# Fitting a minibinder to a Succinivibrionaceae thioesterase

How can a small helical protein grip a surface that is both greasy and positively charged? This site on the Tol-pal system-associated acyl-CoA thioesterase from Succinivibrionaceae sets valines and a proline among arginines and lysines, whose charged tips sit on long hydrocarbon stems.

Target sequence: MNKKFFFSVRVYYEDTDAGGVVYNANYVKFLERARTEWLRAHGIEQHGLLEKGFGFVVVSMQVDFKRSARLDDELLVSCDISDVRASSAVFHQDITDSDGNVYVRATTKIASVDLNRKRPTGIPPEIKEVFLSECD

Starting binder, 82 residues: GKHYTLEEVRDIVLDFVNAEEVDEEKEDAVYDALGAALDNGDKEAIELTLDLLRRAAEEEGNEKALTMYETAEDYVLYRAAQ

Structure prediction before any mutation:
């Protein structure tokens, strides 16, 4: 039985606007943190890739804001990967609470990029195997 | 910047896809031509590049063309996001 990945986020004052709800752009930050921790959980350390001149870069994103979060809410950010190609993959992410209410639903395409040449390059084989093993 | 005619783009891409093996110089030439087309906003050159790669990728046994097609699509997206 595989445990579903979640990244936990507590909403702080800094995350909210004058209306008392999380400013929509901050959900994008929560999504990014979750992807970083998903990669780390699978042995993919982005700092080490960066030192070698490689990185994963977001090239497109669709974000649906379904429910507003407020101060002290505890949110869970999921990551599921699909559509693994030569130099790209797609993350599907939900931001929910412990009751299963959906706050945000997102689809994010990432590209494997040679940062020195400033162009996509093939996903390193060992990483691609991880992506494919997790791919639905 | 550097400019490629549509005929030059076609020749560069066909030279790559028709090679028996992956050739790094021919591969780099495709990236250079596509990069220049992106820099210049040359939509016809971008579309021609992708179309030729896609057609070649549909041919049985041309795995290098499939890899290049997928990477070229991502290159277009990456440059748009910069």
């Amino acid at each position: 039985m595989n445990k579903k990945f979640f990244f936990s986020v507590r909403v702080y004052y800094e995350d909210t606007d004058a209306g008392g709800v999380v400013y929509n752009a901050n959900y994008v930050k929560f999504l990014e943190r979750a992807r970083t921790e998903w990669l780390r959980a699978h042995g993919i350390e982005q700092h080490g890739l960066l030192e070698k001149g490689f990185g994963f870069v977001v090239v497109s994103m669709q974000v649906d804001f379904k429910r507003s979060a407020r101060l002290d809410d505890e949110l869970l950010v999921s990551c599921d990967i699909s559509d693994v190609r030569a130099s790209s993959a797609v993350f599907h992410q939900d931001i929910t609470d412990s009751d299963g209410n959906v706050y945000v639903r997102a689809t994010t395409k990432i590209a494997s990029v040679d940062l020195n040449r400033k162009r996509p390059t093939g996903i390193p084989p060992e990483i691609k195997e991880v992506f494919l093993s997790e791919c639905d | 910047g550097k400019h490629y005619t549509l005929e030059e783009v076609r020749d560069i891409v066909l030279d790559f896809v028709n090679a028996e093996e992956v050739d790094e110089e021919k591969e780099d030439a495709v990236y250079d031509a596509l990069g220049a087309a992106l820099d210049n906003g040359d939509k016809e050159a971008i579309e021609l590049t992708l179309d030729l790669l896609r057609r070649a990728a549909e041919e049985e046994g041309n795995e290098k063309a499939l890899t290049m097609y997928e990477t070229a699509e991502d290159y277009v997206l990456y440059r748009a996001a910069q």

Binder helix 4 lies across the target's strands and loops, while helix 2 meets target R117 and R119. Each step makes one or more swaps in the binder and is compared with the parent sequence, the best design so far. All structures and binding outcomes here are computed, not measured.

## Step 1: Y31→F

Consider Y31→F. Does it raise, lower, or preserve binding?

Result: It raises predicted binding and is kept. Either ring reaches from helix 2 to rest against target R119. The contact is unchanged, so perhaps the hydroxyl simply costs more to shield from water than it repays.

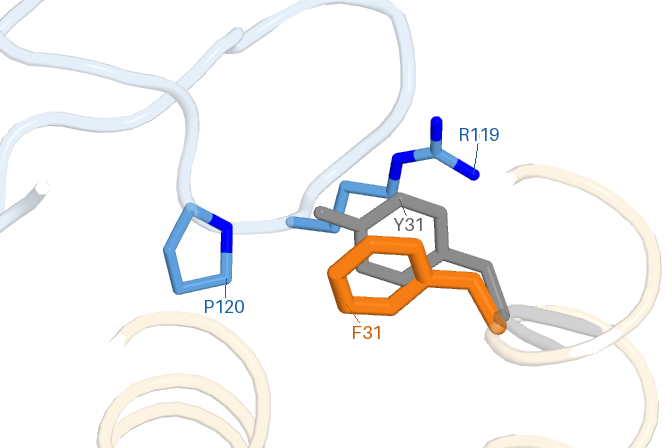
Y31→F beside target R119 and P120, with the old side chain gray, the new one orange and target residues blue. The close-ups each come from a single predicted structure, whose polar contacts are dashed; the text goes by what most predictions agree on, which may be fewer bonds.

## Step 2: F31→W/Y75→F

Does F31→W/Y75→F strengthen binding?

Result: No, predicted binding gets far weaker, and the pair is dropped. W31 adds target P120 to its R119 contact, and F75 on helix 4 keeps those same neighbours, but binder Y78 loses target R119. Extra bulk or the missing hydroxyl could be responsible.

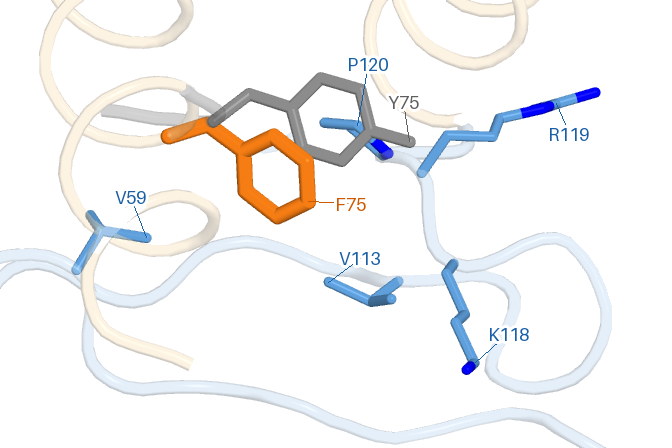
Y75→F near target V113, R119 and P120, with the old binder laid onto the new pose.

## Step 3: E73→F

Does E73→F improve complementarity at the interface?

Result: No, modelled binding worsens sharply, so E73 stays. This helix 4 acid forms a salt bridge with target R85, whereas phenylalanine only grazes target K109. Binder E70 also loses its bridge to that arginine, suggesting that charge pairing matters here.

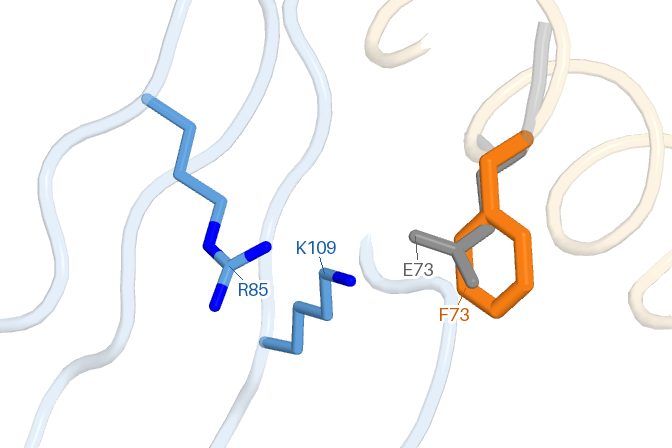
E73→F with target R85 and K109.

## Step 4: D28→Y/A81→L

How would you characterise binding after D28→Y/A81→L?

Result: Greatly impaired in the prediction, so the parent sequence stands. On helix 2, D28 bridges target R117 and R119, while tyrosine finds no lasting partner. L81 on helix 4 meets target V59 more fully than alanine, apparently too little compensation.

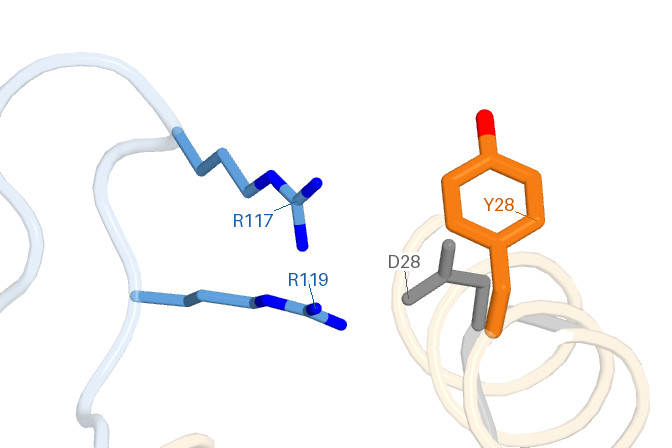
D28→Y with target R117 and R119.

## Step 5: E70→D/L77→H

Consider E70→D/L77→H. Does binding rise, fall, or hold?

Result: Predicted binding falls steeply, and neither swap is kept. In the parent's helix 4, E70 engages target R85 and the A86 backbone, and L77 covers target V59 and K109. The variant cannot be placed reliably, so shorter reach and added polarity are only possible explanations.

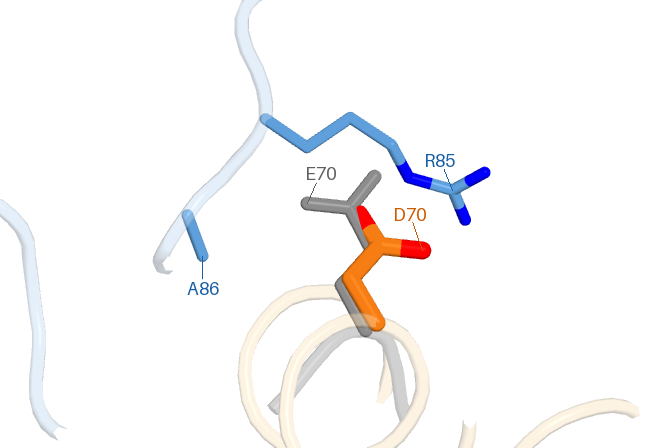
E70→D near target R85 and A86, with the variant laid onto the parent's pose.

## Step 6: T67→D/T71→Y

Does T67→D/T71→Y strengthen binding?

Result: Yes, predicted binding strengthens, and both helix 4 swaps carry forward. D67 settles against target A86, which threonine only brushes. Position 71 trades target P120 for A86, S87 and G122. Broader loop coverage may outweigh binder Y78's loss of target P120.

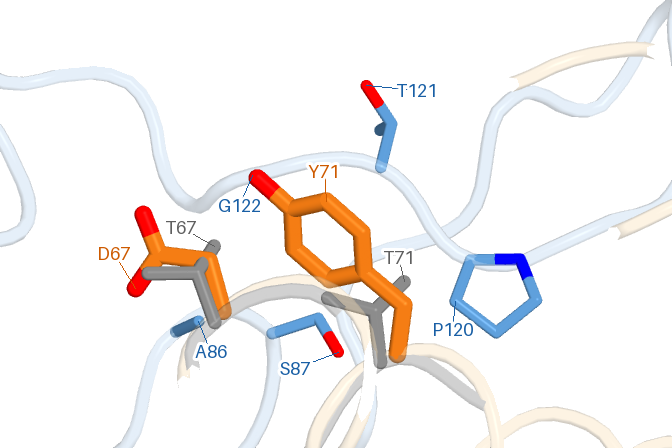
T67→D/T71→Y with target A86, S87, P120, T121 and G122.

## Step 7: D28→E/F31→V

Does D28→E/F31→V improve complementarity?

Result: No, computed binding is far worse, and the pair is dropped. E28 retains the bridges to target R117 and R119, and V31 still meets the latter. However, binder Y71 shifts toward target P120, while its contact with target A86 disappears, as do D67's contact and E70's hydrogen bond there. Reshaping helix 2 may unseat helix 4.

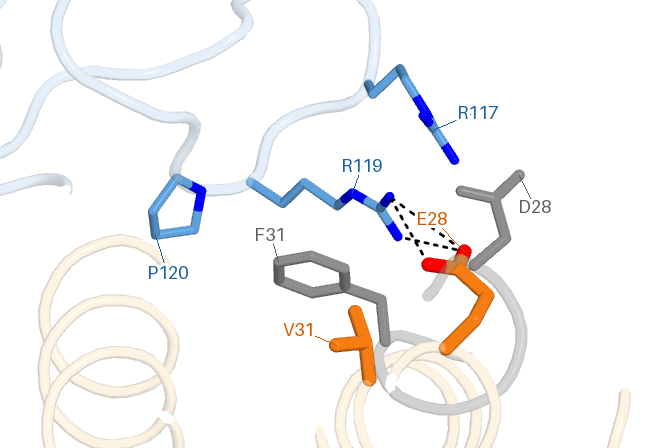
D28→E/F31→V with target R117, R119 and P120.

## Step 8: E70→D/Y71→A

What is the binding outcome of E70→D/Y71→A?

Result: Severely impaired predicted binding, so the parent sequence stays. D70 redirects its polar bonds from target R85 and A86 to S88 and K109, and A71 leaves the loops for target P120. Despite gains elsewhere, binder E73 loses its salt bridge and D74 its hydrogen bonds, suggesting a displaced helix.

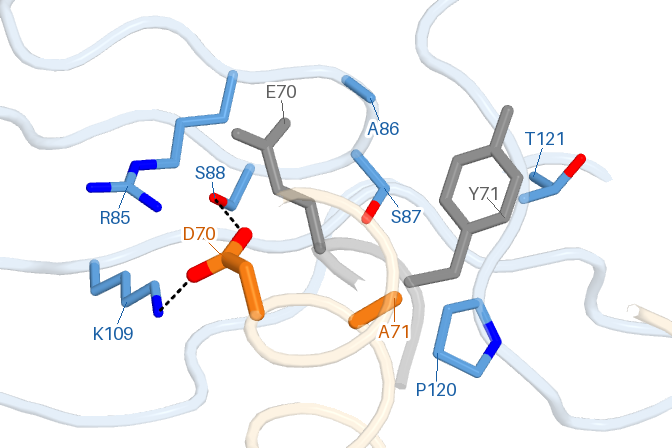
E70→D/Y71→A with target R85, A86, S88, K109 and P120.

## Step 9: D51→S

Consider D51→S. Does it raise, lower, or preserve binding?

Result: It roughly preserves predicted binding and is not adopted. Neither residue at this helix 3 position stays in touch with the target, which probably explains the indifference.

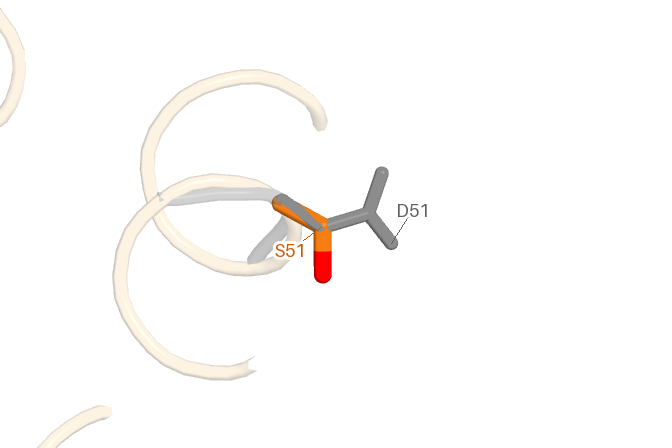
D51→S, with no target residue close enough to draw.

## Step 10: D28→W/L77→Q

Does D28→W/L77→Q strengthen binding?

Result: No, expected binding gets much weaker, and both swaps are discarded. They remove the acid facing target R117 and R119 and put a polar amide where leucine covers target V59. Either could hurt, but the variant's placement is too uncertain to tell.

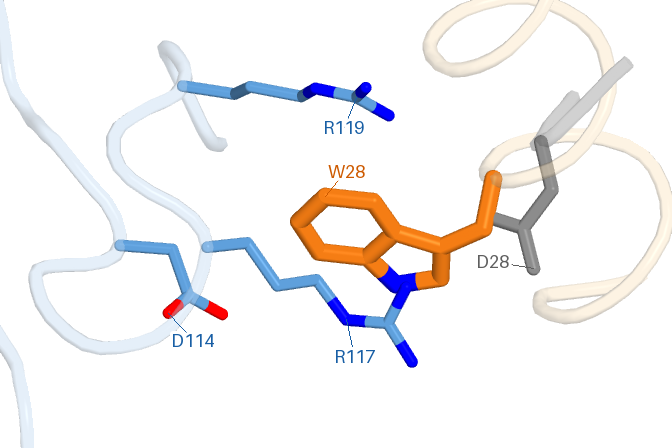
D28→W with target D114, R117 and R119.

## Step 11: Y71→F/Y78→S

Does Y71→F/Y78→S improve the fit to the target?

Result: No, predicted binding worsens greatly, so both tyrosines stay. F71 keeps its loop contacts and adds target T121. Y78 on helix 4 spans target V57, V113, K118 and R119, whereas serine merely skims V59. That lost packing is the likelier cause.

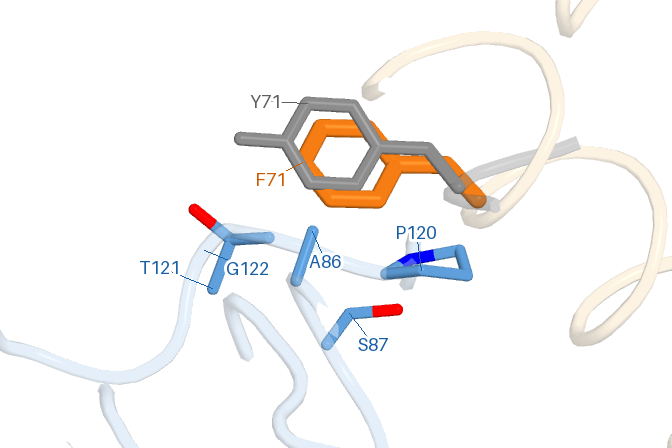
Y71→F with target A86, S87, P120, T121 and G122.

## Step 12: E24→Q/Y75→Q

How would you characterise binding after E24→Q/Y75→Q?

Result: Heavily impaired in the model, so neither is kept. Neutralising E24 on helix 2 removes a salt bridge to target R117. Q75 still touches target R119 and P120 but lacks tyrosine's flat face. Either loss may contribute.

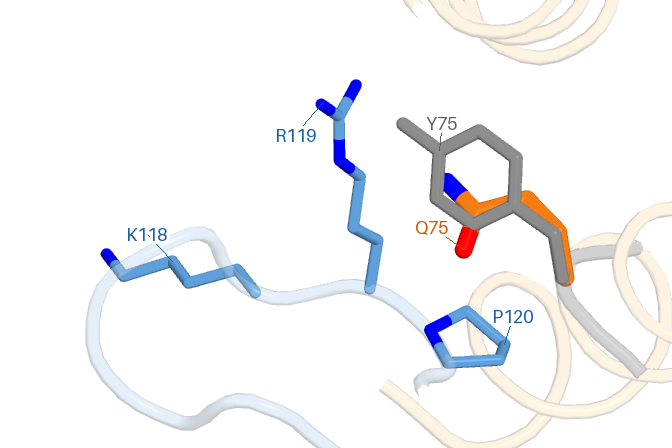
Y75→Q with target K118, R119 and P120.

## Step 13: E27→L/D67→V

Consider E27→L/D67→V. Does binding rise, fall, or hold?

Result: Predicted binding rises, and this becomes the parent sequence. L27 on helix 2 brushes target R119, where glutamate has no stable contact, and V67 touches target A86 less than aspartate does. The benefit may be indirect: binder F31 gains target P120, while binder Y71 gains target T121 and a hydrogen bond to the G122 backbone.

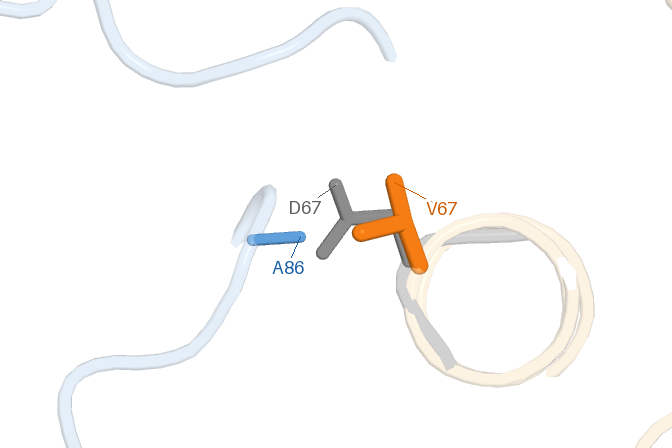
D67→V with target A86.

## Step 14: L27→E/Y78→Q

Does L27→E/Y78→Q strengthen binding?

Result: No, predicted binding is far weaker, and the pair is dropped. No trustworthy pose emerges. Earlier parents accommodate E27, so suspicion falls on removing the ring that covers target V57 and V113.

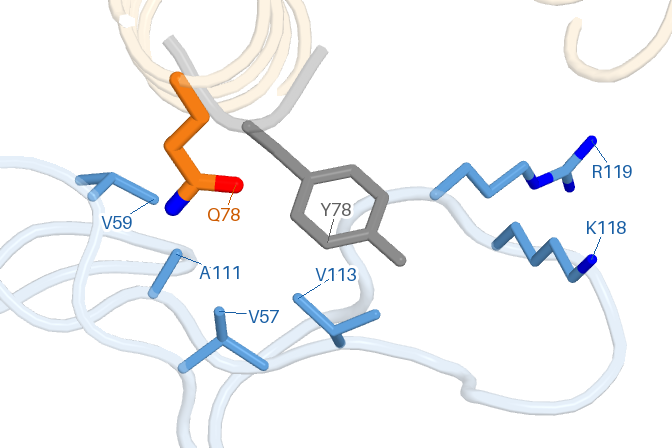
Y78→Q near target V57, V113, K118 and R119, with the variant laid onto the parent's pose.

## Step 15: V67→F/D74→Y

Does V67→F/D74→Y improve complementarity?

Result: No, computed binding worsens sharply, and the parent sequence stands. D74 on helix 4 hydrogen-bonds to target S87 and S88 and pairs with K109. Tyrosine removes that charge, and either new ring might crowd the site, though the variant's position is unresolved.

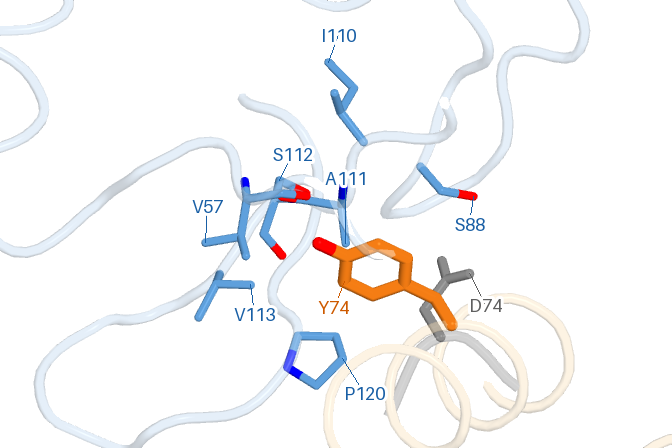
D74→Y near target S88, A111 and P120, with the variant laid onto the parent's pose.

## Step 16: L77→F/Y78→V

What is the binding outcome of L77→F/Y78→V?

Result: Greatly impaired predicted binding, so both are discarded. F77 keeps target V59 but loses K109, V78 reaches only target V113 and P120, and binder E70 loses its bridge to target R85. Hydrophobicity without matching shape seems insufficient.

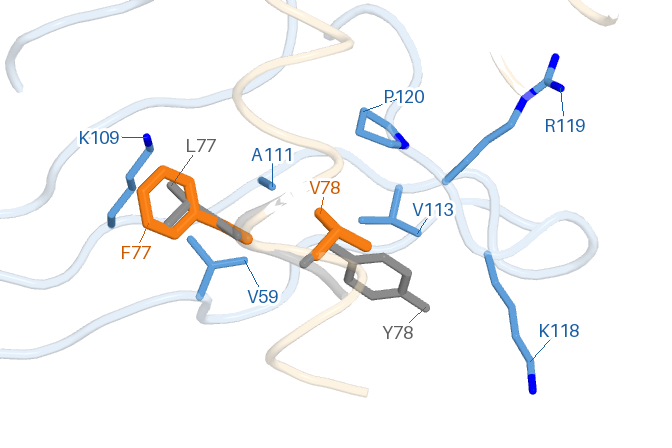
L77→F/Y78→V with target V59, K109, V113 and P120.

## Step 17: F31→D/A81→M

Consider F31→D/A81→M. Does it raise, lower, or preserve binding?

Result: It greatly lowers predicted binding and is not kept. M81 lies more fully against target V58 and V59, and D31 replaces ring packing with a salt bridge to target R119. Binder D28 loses its own bridges, perhaps through competition between the acids, and binder E70 loses its hydrogen bond to target A86.

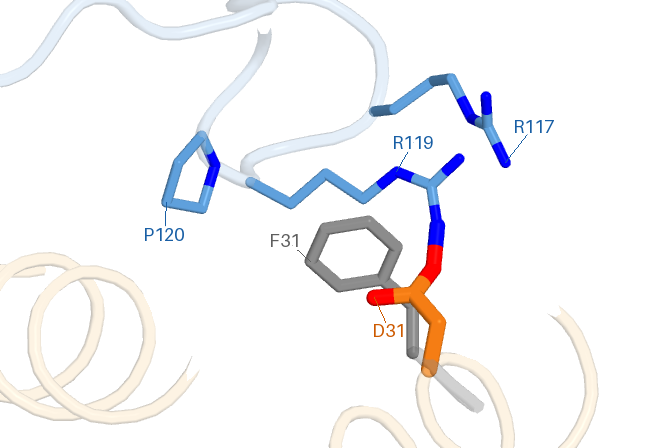
F31→D with target R117, R119 and P120.

## What does this target want from a binder?

The best design carries E27→L/Y31→F/T67→V/T71→Y and is predicted to bind far better than the start, with a confidently modelled interface.

Final binder: GKHYTLEEVRDIVLDFVNAEEVDEEKLDAVFDALGAALDNGDKEAIELTLDLLRRAAEEEGNEKALVMYEYAEDYVLYRAAQ

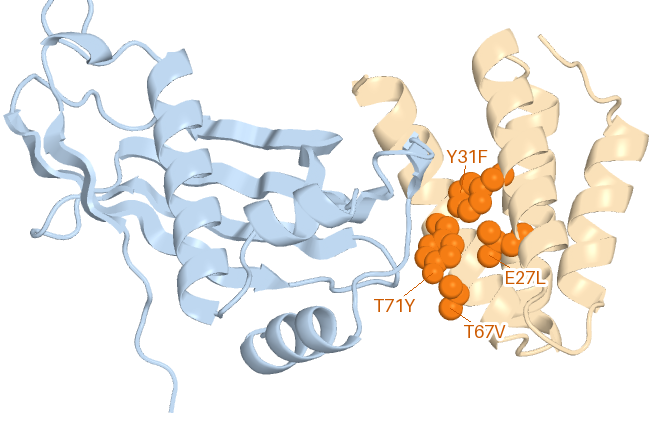
The final complex, with the target pale blue, the binder pale orange and side chains that differ from the start as orange spheres.

The predictions favor binder acids facing the target's positive charges: D28 for R117 and R119, E70 and E73 for R85, and D74 for K109 and the nearby serines. They also favor broad packing, with binder F31 and Y75 against target R119 and P120, Y71 across the target's loops, L77 on target V59, and Y78 over target V57 and V113.

They disfavor replacing those acids with rings, shrinking the aromatics, or making position 77 polar, and extra bulk at binder position 81 does not rescue losses elsewhere. Because most swaps come in pairs, these preferences are largely inferred. The clearest individual cases are phenylalanine over tyrosine at 31 and glutamate over phenylalanine at 73.